# A helical minibinder against a multiubiquitin domain-containing protein

The binder covered a surface of strands and loops on a multiubiquitin domain-containing protein from Pseudomonadota. Aromatic and aliphatic side chains lay there among polar and charged ones, facing helices 1 and 3 of the 66-residue binder.

Target sequence: MMSEHAKHQTRIHIDQKAYESPNPTTGADFYDLAHLHGNHVLYREVSGDHEDELVRIDAAEIHLKEDEHFYTGKPPEWYHVVTINTDDFVVDHESMTFAEIVNLAFPQPPTGLDPKFTISFEHAESKPHHGDLPENGAITIKKNGTIIDVAHSNRS

Starting binder: SEEAVNEQIDQAFFTIQRLIAQGVDDETIMATVRQEIVDAGGLSEEEQQRITRISEQFLAMIRRSQ

In silico complex, binder last:
Amino acid sequence: MMSEHAKHQTRIHIDQKAYESPNPTTGADFYDLAHLHGNHVLYREVSGDHEDELVRIDAAEIHLKEDEHFYTGKPPEWYHVVTINTDDFVVDHESMTFAEIVNLAFPQPPTGLDPKFTISFEHAESKPHHGDLPENGAITIKKNGTIIDVAHSNRS
Amino acid sequence: SEEAVNEQIDQAFFTIQRLIAQGVDDETIMATVRQEIVDAGGLSEEEQQRITRISEQFLAMIRRSQ
């Protein structure tokens, strides 16, 4: 168990340069092997019609095959910052519905009344880039900079 | 600038995820992020505070998902 079988070394390629890696490895160790310390990430090349796989730095276990190819690139835009009524929110999706936006703005909605919410926005990724959001609508937000205003009133 | 703020937010998110993976506690994570924001330069005090608040919210979100 602690003898000559403790680790398996596997040859892989990152940006077409060969490395020897423990196998399995962790995300953190694989990023260190690649000398990645900034905001770039590793992708595993996947054959066929499948999208390449992001190598997560927080992966507990990564299994490698001999001569697999990886490359560095910018991270996906998974996390977005949206401003709602002057507060910043971090979300892990870009399509935001009317109901979701109301819930973020007013997590404890008014009671005893029949409130009507109205939403306006600026700098959305979707078109129109600004306007009013209908109750059955959604907008696509930018990575950062989309501004949303939510108001409420009583129904007449 | 808006570009400088966006770049530092991306860096903060990456730093947080990396340090969580290494088992670093939240206090040390945020101290590191705050220092990186200062070291980046070119950000107003208001921009630095905004990025810090966003970073705190991101860390809290990740911790809730664990």
């Amino acid at each position: 168990m602690m003898s000559e079988h403790a680790k398996h070394q596997t040859r892989i390629h990152i940006d077409q340069k060969a490395y020897e890696s423990p196998n399995p490895t962790t995300g953190a160790d694989f990023y260190d092997l690649a000398h990645l310390h900034g905001n770039h990430v590793l992708y595993r090349e996947v054959s066929g019609d499948h999208e390449d796989e992001l190598v997560r730095i927080d992966a507990a276990e990564i299994h490698l095959k001999e001569d697999e190819h990886f490359y560095t690139g910018k991270p996906p835009e998974w996390y977005h910052v949206v401003t709602i009524n002057t507060d910043d929110f971090v979300v892990d999706h870009e399509s935001m519905t009317f109901a979701e936006i109301v819930n973020l703005a007013f997590p404890q909605p008014p009671t005893g009344l029949d409130p009507k919410f109205t939403i306006s926005f600026e700098h959305a990724e979707s078109k129109p880039h600004h306007g009013d959001l209908p109750e059955n609508g959604a907008i696509t937000i930018k990575k950062n900079g989309t501004i949303i205003d939510v108001a409420h009133s009583n129904r007449s | 600038s808006e570009e400088a703020v966006n770049e530092q937010i991306d860096q903060a998110f990456f730093t947080i995820q990396r340090l969580i993976a290494q088992g670093v506690d939240d206090e040390t994570i945020m101290a590191t992020v705050r220092q990186e924001i200062v070291d980046a330069g070119g950000l107003s005090e208001e921009e630095q505070q905004r990025i810090t608040r966003i970073s705190e919210q991101f860390l809290a979100m990740i911790r809730r998902s664990q």

Every structure and every rise or fall in binding described here was computed, and none was checked by measurement. At each step a script mutated the working design, the best binder so far, and the variant was compared with it.

## Helix 1 and the Asp88–Asn144 region

The first step was F14A/Q17L. Binder Phe14 had rested on target Tyr31, Val41 and Ile57, while Gln17 grazed Ile57 and Tyr79. Predicted affinity decreased, and the starting binder stayed. Ala14 made no lasting contact and Leu17 only brushed target Ile57 and Asp58, so lost nonpolar packing was a likely cause.

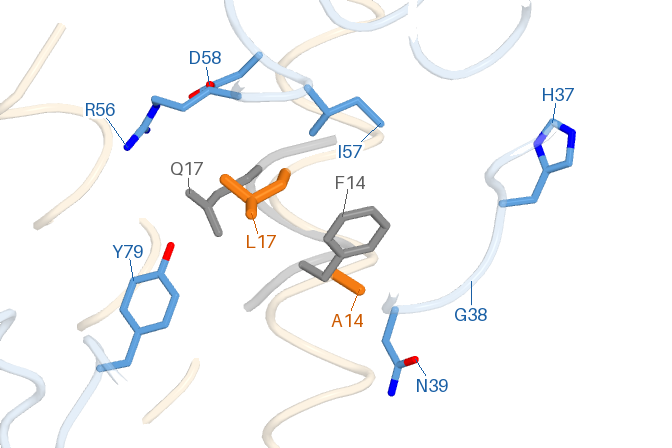
F14A/Q17L near target Ile57, Asp58 and Tyr79, with old side chains gray, new ones orange and target residues blue. The close-ups each come from a single predicted structure, whose polar contacts are dashed; the text follows the consensus of the predictions, so the two can differ.

Next came I9M/D10A/R50Y. Binder Ile9 had skimmed target Val81 and Asn144, Asp10 formed a salt bridge with Lys143, and Arg50 paired with Asp88 and hydrogen-bonded to Asn144. The set was expected to hurt greatly. No reliable binding arrangement emerged, perhaps because both salt bridges had been removed.

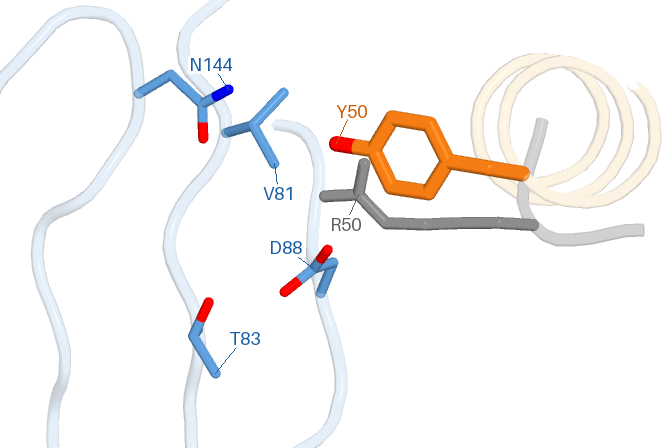
R50Y beside target Asp88 and Asn144.

Q11H/R50D changed the same arginine along with binder Gln11, which lay lightly against target His37, Gly38 and Asn39. Predicted affinity fell steeply, and the binder could not be placed with confidence. An aspartate facing target Asp88 would probably turn attraction into repulsion.

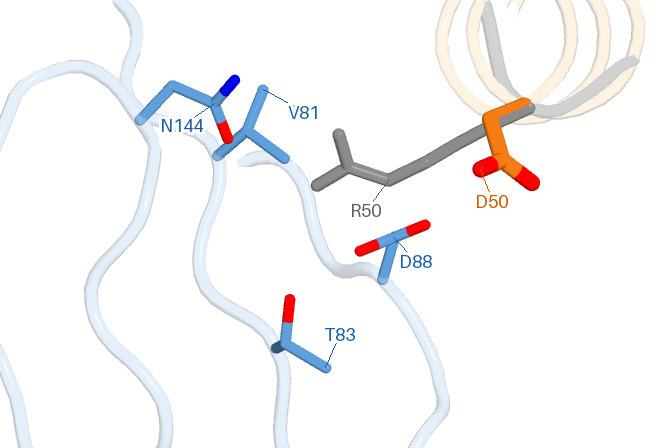
R50D overlaid on the earlier pose, near target Asp88 and Asn144.

N6Y/Q17E replaced binder Asn6, hydrogen-bonded to target Asn144, and the marginal Gln17. Predicted affinity increased, making this the working design. Tyr6 lay against target Asn144 and Gly145, whereas Glu17 only grazed Tyr79. Binder Phe13 gained contact with target Val81, and Arg50 lost its bond to Asn144. The ring's broad face may have covered the loop better, though neither mutation was tried alone.

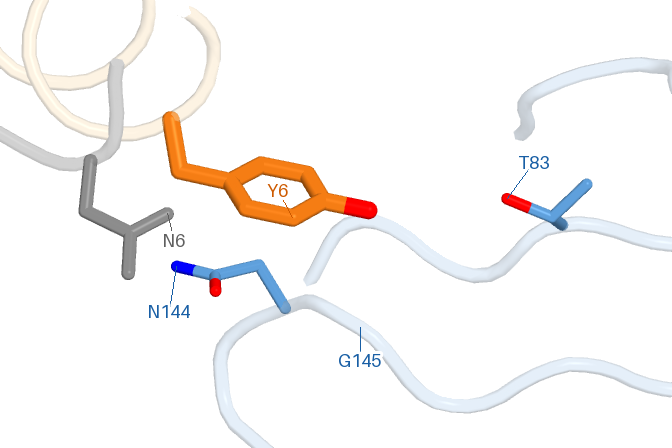
N6Y beside target Thr83, Asn144 and Gly145.

## The Asn39 loop and the strand around Val90

In F14I/R50E, the outgoing binder Phe14 had by now settled against target Gly38 and Asn39, and Arg50 still paired with Asp88. A large decrease in affinity was predicted, with no dependable pose. Like charges at binder position 50 and target Asp88 were again a plausible cause.

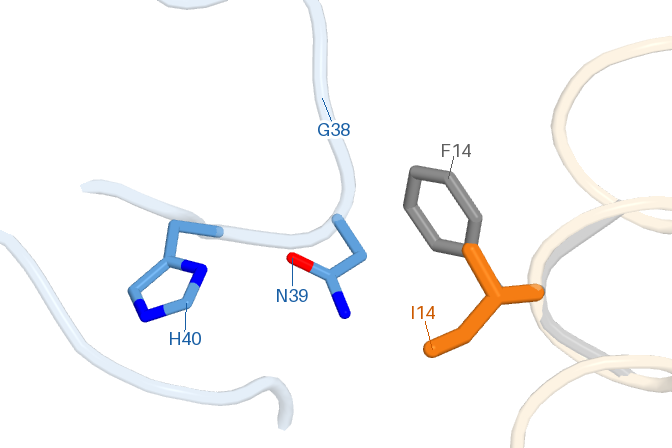
F14I overlaid on the earlier pose, near target Gly38, Asn39 and His40.

Q57R/F58D altered neighbors on helix 3. Binder Gln57 had hydrogen-bonded to the backbone of target Asp88 and Val90 and leaned on Phe89 and Val90, while Phe58 touched Tyr79. The pair was expected to hurt badly, and the model found no convincing placement. Charged groups may have suited neither the strand's backbone nor the aromatic surface.

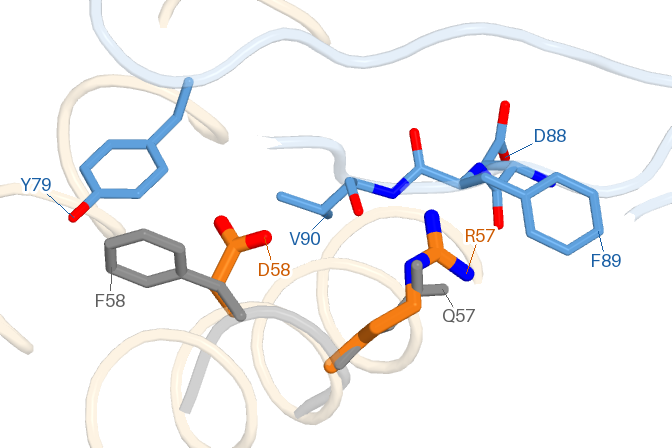
Q57R/F58D overlaid on the earlier pose, with target Tyr79 and Asp88 to Val90.

F14H/I54L/F58L exchanged binder Phe14 on the target's Asn39 loop, Ile54 on Val81 and Asp88, and Phe58 on Tyr79. Predicted affinity was essentially unchanged, and the working design stayed. In a shifted pose, His14 met target Glu51, Leu54 added Phe89 and Val90, and Leu58 added Val90. Binder Phe13 lost target Val81 and Val90, so gains and losses may have canceled.

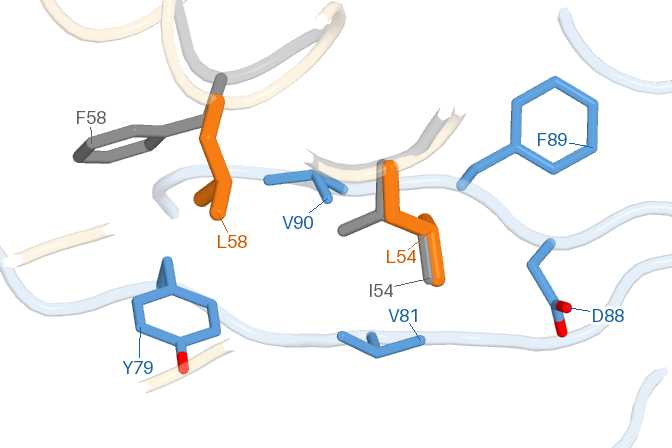
I54L/F58L with target Tyr79, Val81 and Val90, the old binder overlaid on the new pose.

## The Asn144 loop and the Tyr79 patch

Y6E/V24A replaced binder Tyr6, which covered target Asn144 and Gly145, and Val24, a loop residue without lasting target contact. Predicted affinity went down. Glu6 reached only target Asn144 and Ala24 remained uninvolved, which pointed to the missing ring as the likelier cause.

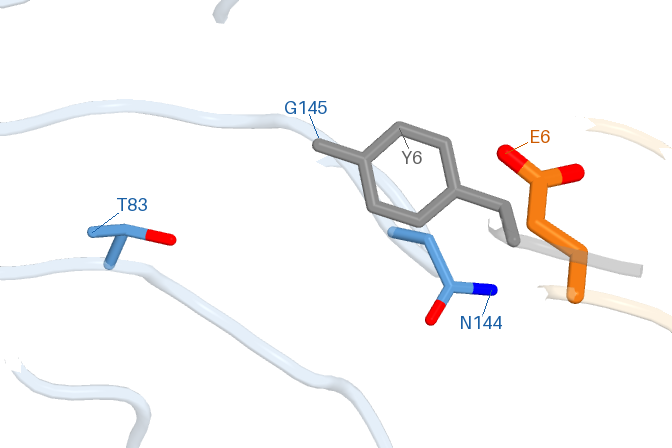
Y6E beside target Asn144 and Gly145.

Y6F/E17A/Q57D involved that tyrosine, binder Glu17 at the fringe of target Tyr79, and the strand-bound Gln57. The combination was expected to hurt severely and gave no trustworthy pose. Phenylalanine preserved the ring, so suspicion fell more on Asp57, which was shorter than glutamine and lacked its hydrogen-bond donor.

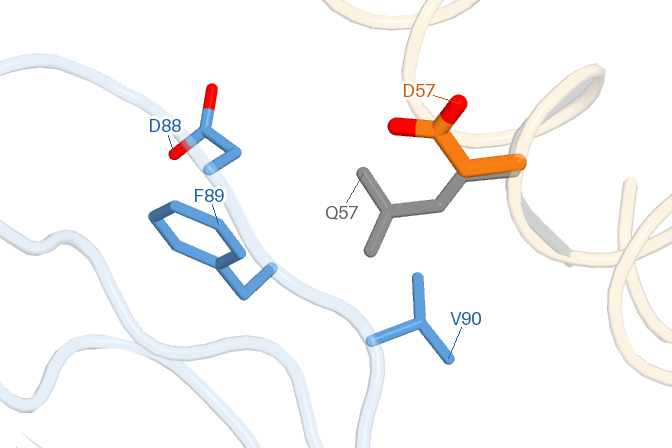
Q57D overlaid on the earlier pose, with target Asp88, Phe89 and Val90.

Before F13L/R50A, binder Phe13 had spanned target Tyr79, Val81 and Val90, and Arg50 had held Asp88. Predicted affinity dropped sharply, leaving the binder's position uncertain. Either the smaller nonpolar side chain or the missing salt bridge could have been responsible.

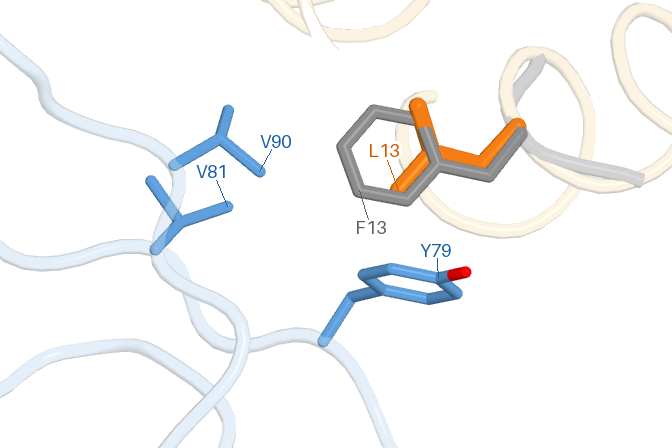
F13L overlaid on the earlier pose, with target Tyr79, Val81 and Val90.

## The surface around Gly38 and Trp78

Q11F/E17M changed binder Gln11, now without a stable contact, and Glu17, which only skimmed target Tyr79. The pair was expected to help and was carried forward. Phe11 settled on target Gly38, and Met17 reached Ile57 and Trp78. Binder Ile9 and Asp10 also engaged target Tyr79, while Phe13 left Val81 and Val90. Nonpolar side chains had probably put underused positions to work.

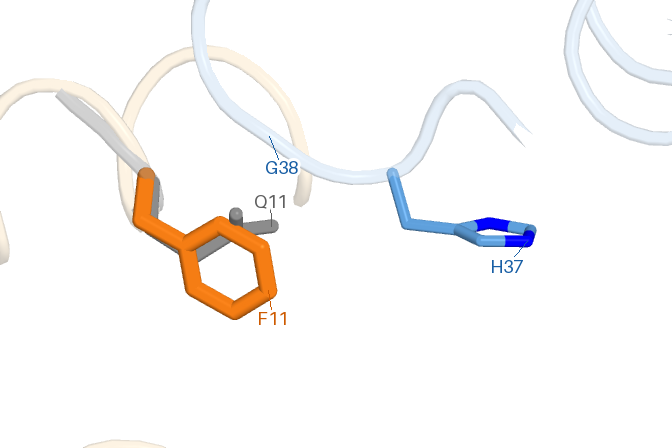
Q11F near target His37 and Gly38, the old binder overlaid on the new pose.

F14E/Q57R replaced binder Phe14, now nestled among target Asn39, Val41, Pro75 and Trp78, and Gln57 on the strand. Predicted affinity decreased greatly. Glu14 retained only target Asn39. Arg57 gained a salt bridge to target Asp87 and kept the Asp88 backbone bond, but lost Val90. The new charge pairing apparently could not make up for the lost contacts.

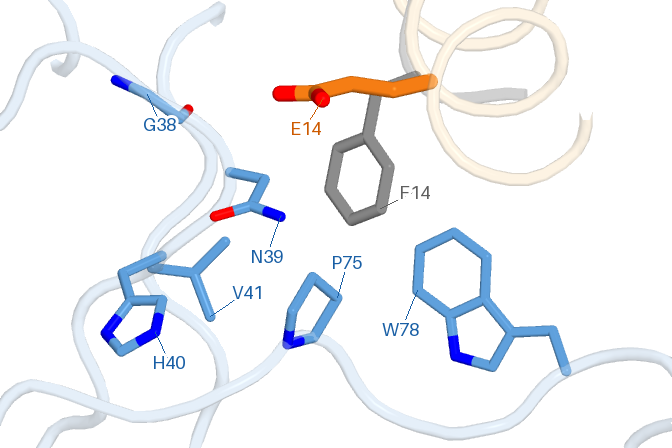
F14E among target Asn39, Val41, Pro75 and Trp78.

Y6N/F14R/M17Q took binder Tyr6 from target Asn144, Phe14 from the same hollow, and Met17 from Ile57 and Trp78. Together they were expected to hurt heavily. Asn6 still touched target Asn144, but Arg14 and Gln17 found no lasting partners, and binder Phe13 lost Trp78. Polar replacements seemed poorly matched to this largely nonpolar patch.

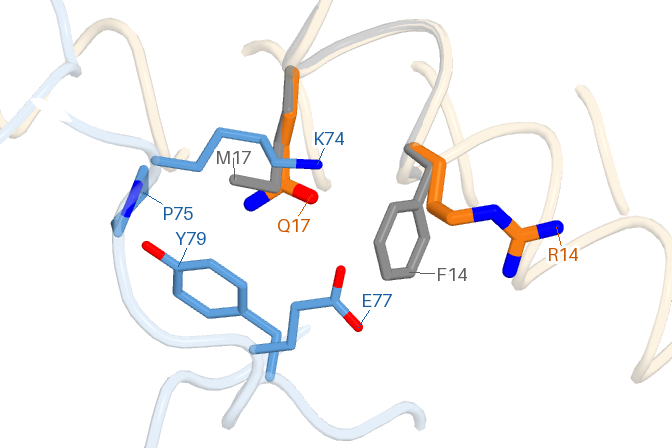
F14R/M17Q near target Lys74, Pro75, Glu77 and Tyr79, the old binder overlaid on the new pose.

In F14L/A21K, Phe14 was changed with binder Ala21, which sat against target Asp58. Predicted affinity declined. The pose shifted, Leu14 held only target Val41 and Pro75, and Lys21 pressed against the like-charged Arg56. Repulsion there may have displaced the helix, since binder Phe11 and Phe13 also lost contacts.

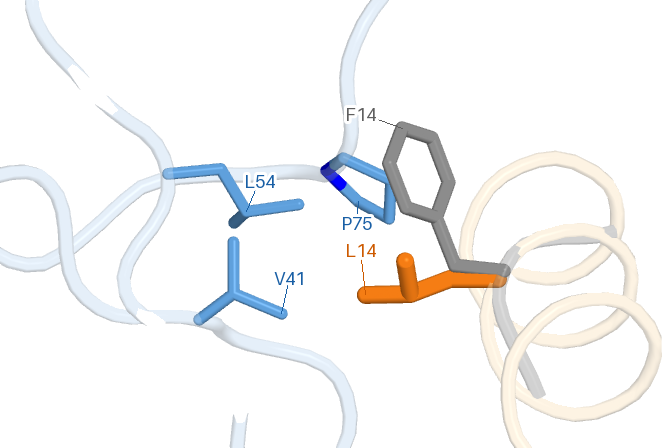
F14L near target Val41, Leu54 and Pro75, the old binder overlaid on the new pose.

F14D/R50Q removed the binder's ring beside target Trp78 and its positive charge at Asp88. The predicted loss of affinity was large, and no pose was credible. Aspartate likely fitted the hollow poorly, and neutral glutamine could not form a salt bridge.

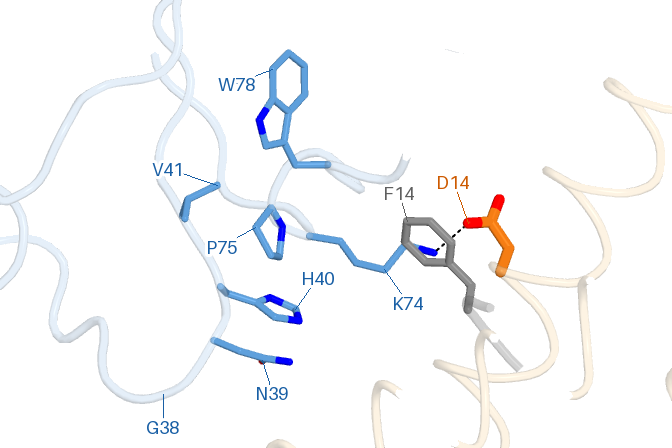
F14D among target Val41, Lys74, Pro75 and Trp78.

## Val81, Tyr79 and Ile57

Q22A/I54L/Q57E changed binder Gln22, which brushed target Ala28, Ile54 on Val81 and Asp88, and Gln57 on the strand. This was expected to hurt greatly, and the complex had no reliable arrangement. Leu54 had appeared in a neutral variant, so Glu57, unable to donate a hydrogen bond and close to target Asp88, was the stronger suspect.

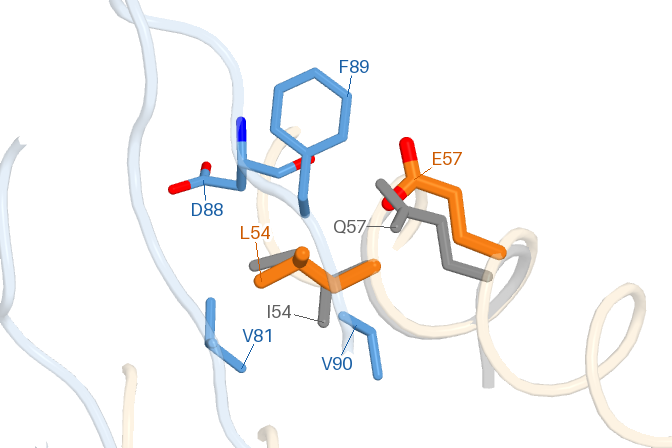
Q57E/I54L overlaid on the earlier pose, with target Val81, Asp88 and Val90.

I9L/F14L/F58M replaced binder Ile9 on target Tyr79, Phe14 in its hollow, and Phe58 on Tyr79 and Val90. Predicted affinity rose, and this became the working design. Leu9 and Met58 kept their predecessors' partners, and Leu14 touched target Asn39, Val41 and Trp78. New backbone hydrogen bonds linked binder Glu7 to target Asn39 and binder Asp10 to target Tyr79, suggesting a closer fit of helix 1. No single mutation could be credited, but Leu14's presence here made Lys21 the likelier problem in F14L/A21K.

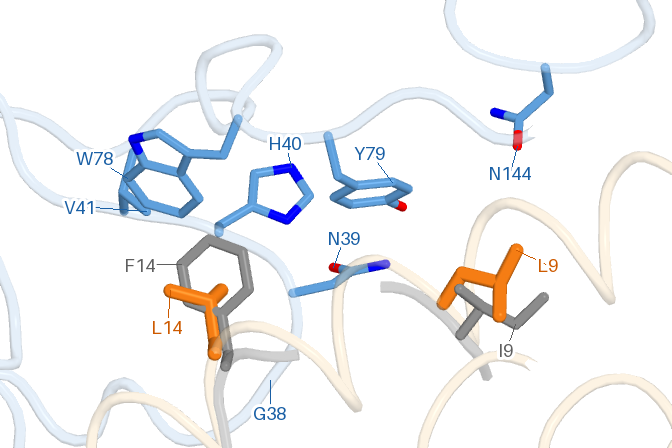
F14L/I9L with target Asn39, Val41, Trp78 and Tyr79.

L9I/M17L/R18D altered binder Leu9 on target Tyr79, Met17 across Ile57, Asp58 and Trp78, and Arg18 on Ile57. Predicted affinity decreased steeply. Ile9 and Asp18 kept those partners, while Leu17 held only target Trp78. Shorter reach and a new acid near target Asp58 may have contributed, but the contacts did not fully explain so large a drop.

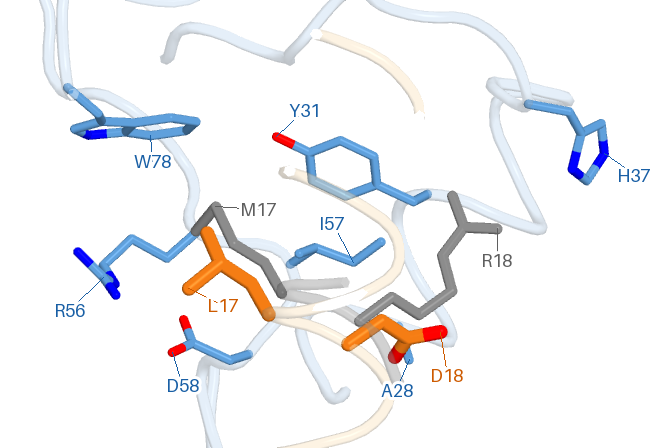
M17L/R18D near target Ile57, Asp58 and Trp78.

L14V/I54R replaced binder Leu14, against target Asn39, Val41 and Trp78, and Ile54, against Val81, Asp88 and Val90. The pair was expected to hurt badly and was not kept. The binder moved, Val14 had no stable contact, and Arg54 bonded instead to target Glu122 and the backbone of Phe121 and Gly131. The original site probably could not accommodate a long, charged side chain.

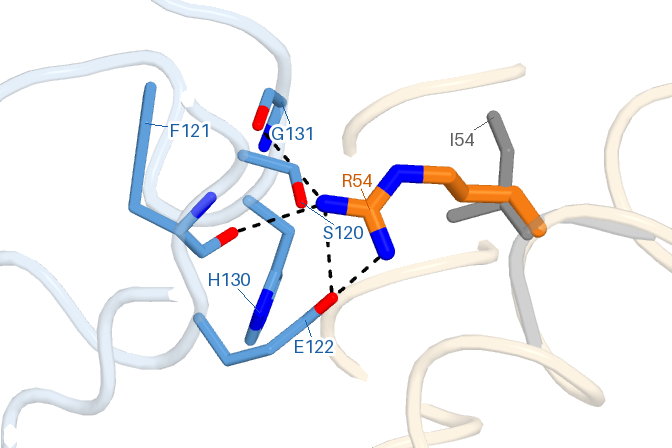
I54R near target Phe121, Glu122 and Gly131, the old binder overlaid on the new pose.

## The whole interface

The best design carried N6Y/I9L/Q11F/F14L/Q17M/F58M. Its predicted affinity was far above that of the start, and its interface was modelled with confidence.

Final binder: SEEAVYEQLDFAFLTIMRLIAQGVDDETIMATVRQEIVDAGGLSEEEQQRITRISEQMLAMIRRSQ

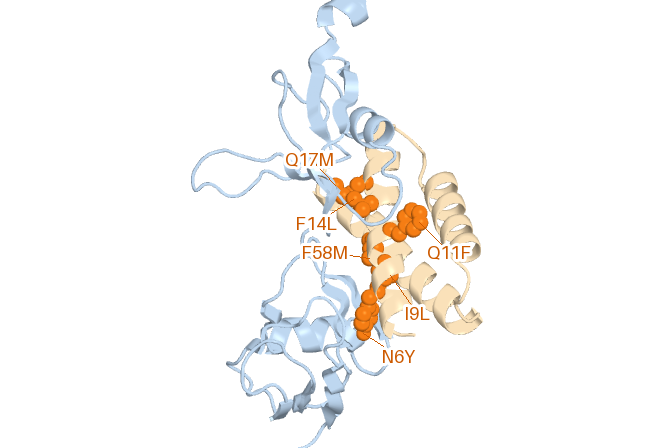
The final complex, with the target pale blue, the binder pale orange and side chains differing from the start as orange spheres.

On helix 1, the predictions favored nonpolar cover: tyrosine at binder position 6 on target Asn144, leucine at 9 on Tyr79, and phenylalanines at 11 on His37 and Gly38 and at 13 on Trp78 and Tyr79. Leucine or phenylalanine at 14 suited the Val41–Trp78 hollow, and methionine at 17 spanned Ile57 and Trp78. On helix 3, they favored nonpolar residues at 54, 58 and 61 around target Val90.

The predictions also favored keeping binder Asp10 against target Lys143 and Tyr79, Arg50 against Asp88, and Gln57 against the backbone of Asp88 and Val90. Every variant that replaced one of these had much lower predicted affinity, although other mutations always came with it. The substitutions to avoid, on the same combined evidence, were small or charged residues at binder position 14, charges at 54, 57 or 58, an acid at 18, and a lysine at 21 beside target Arg56.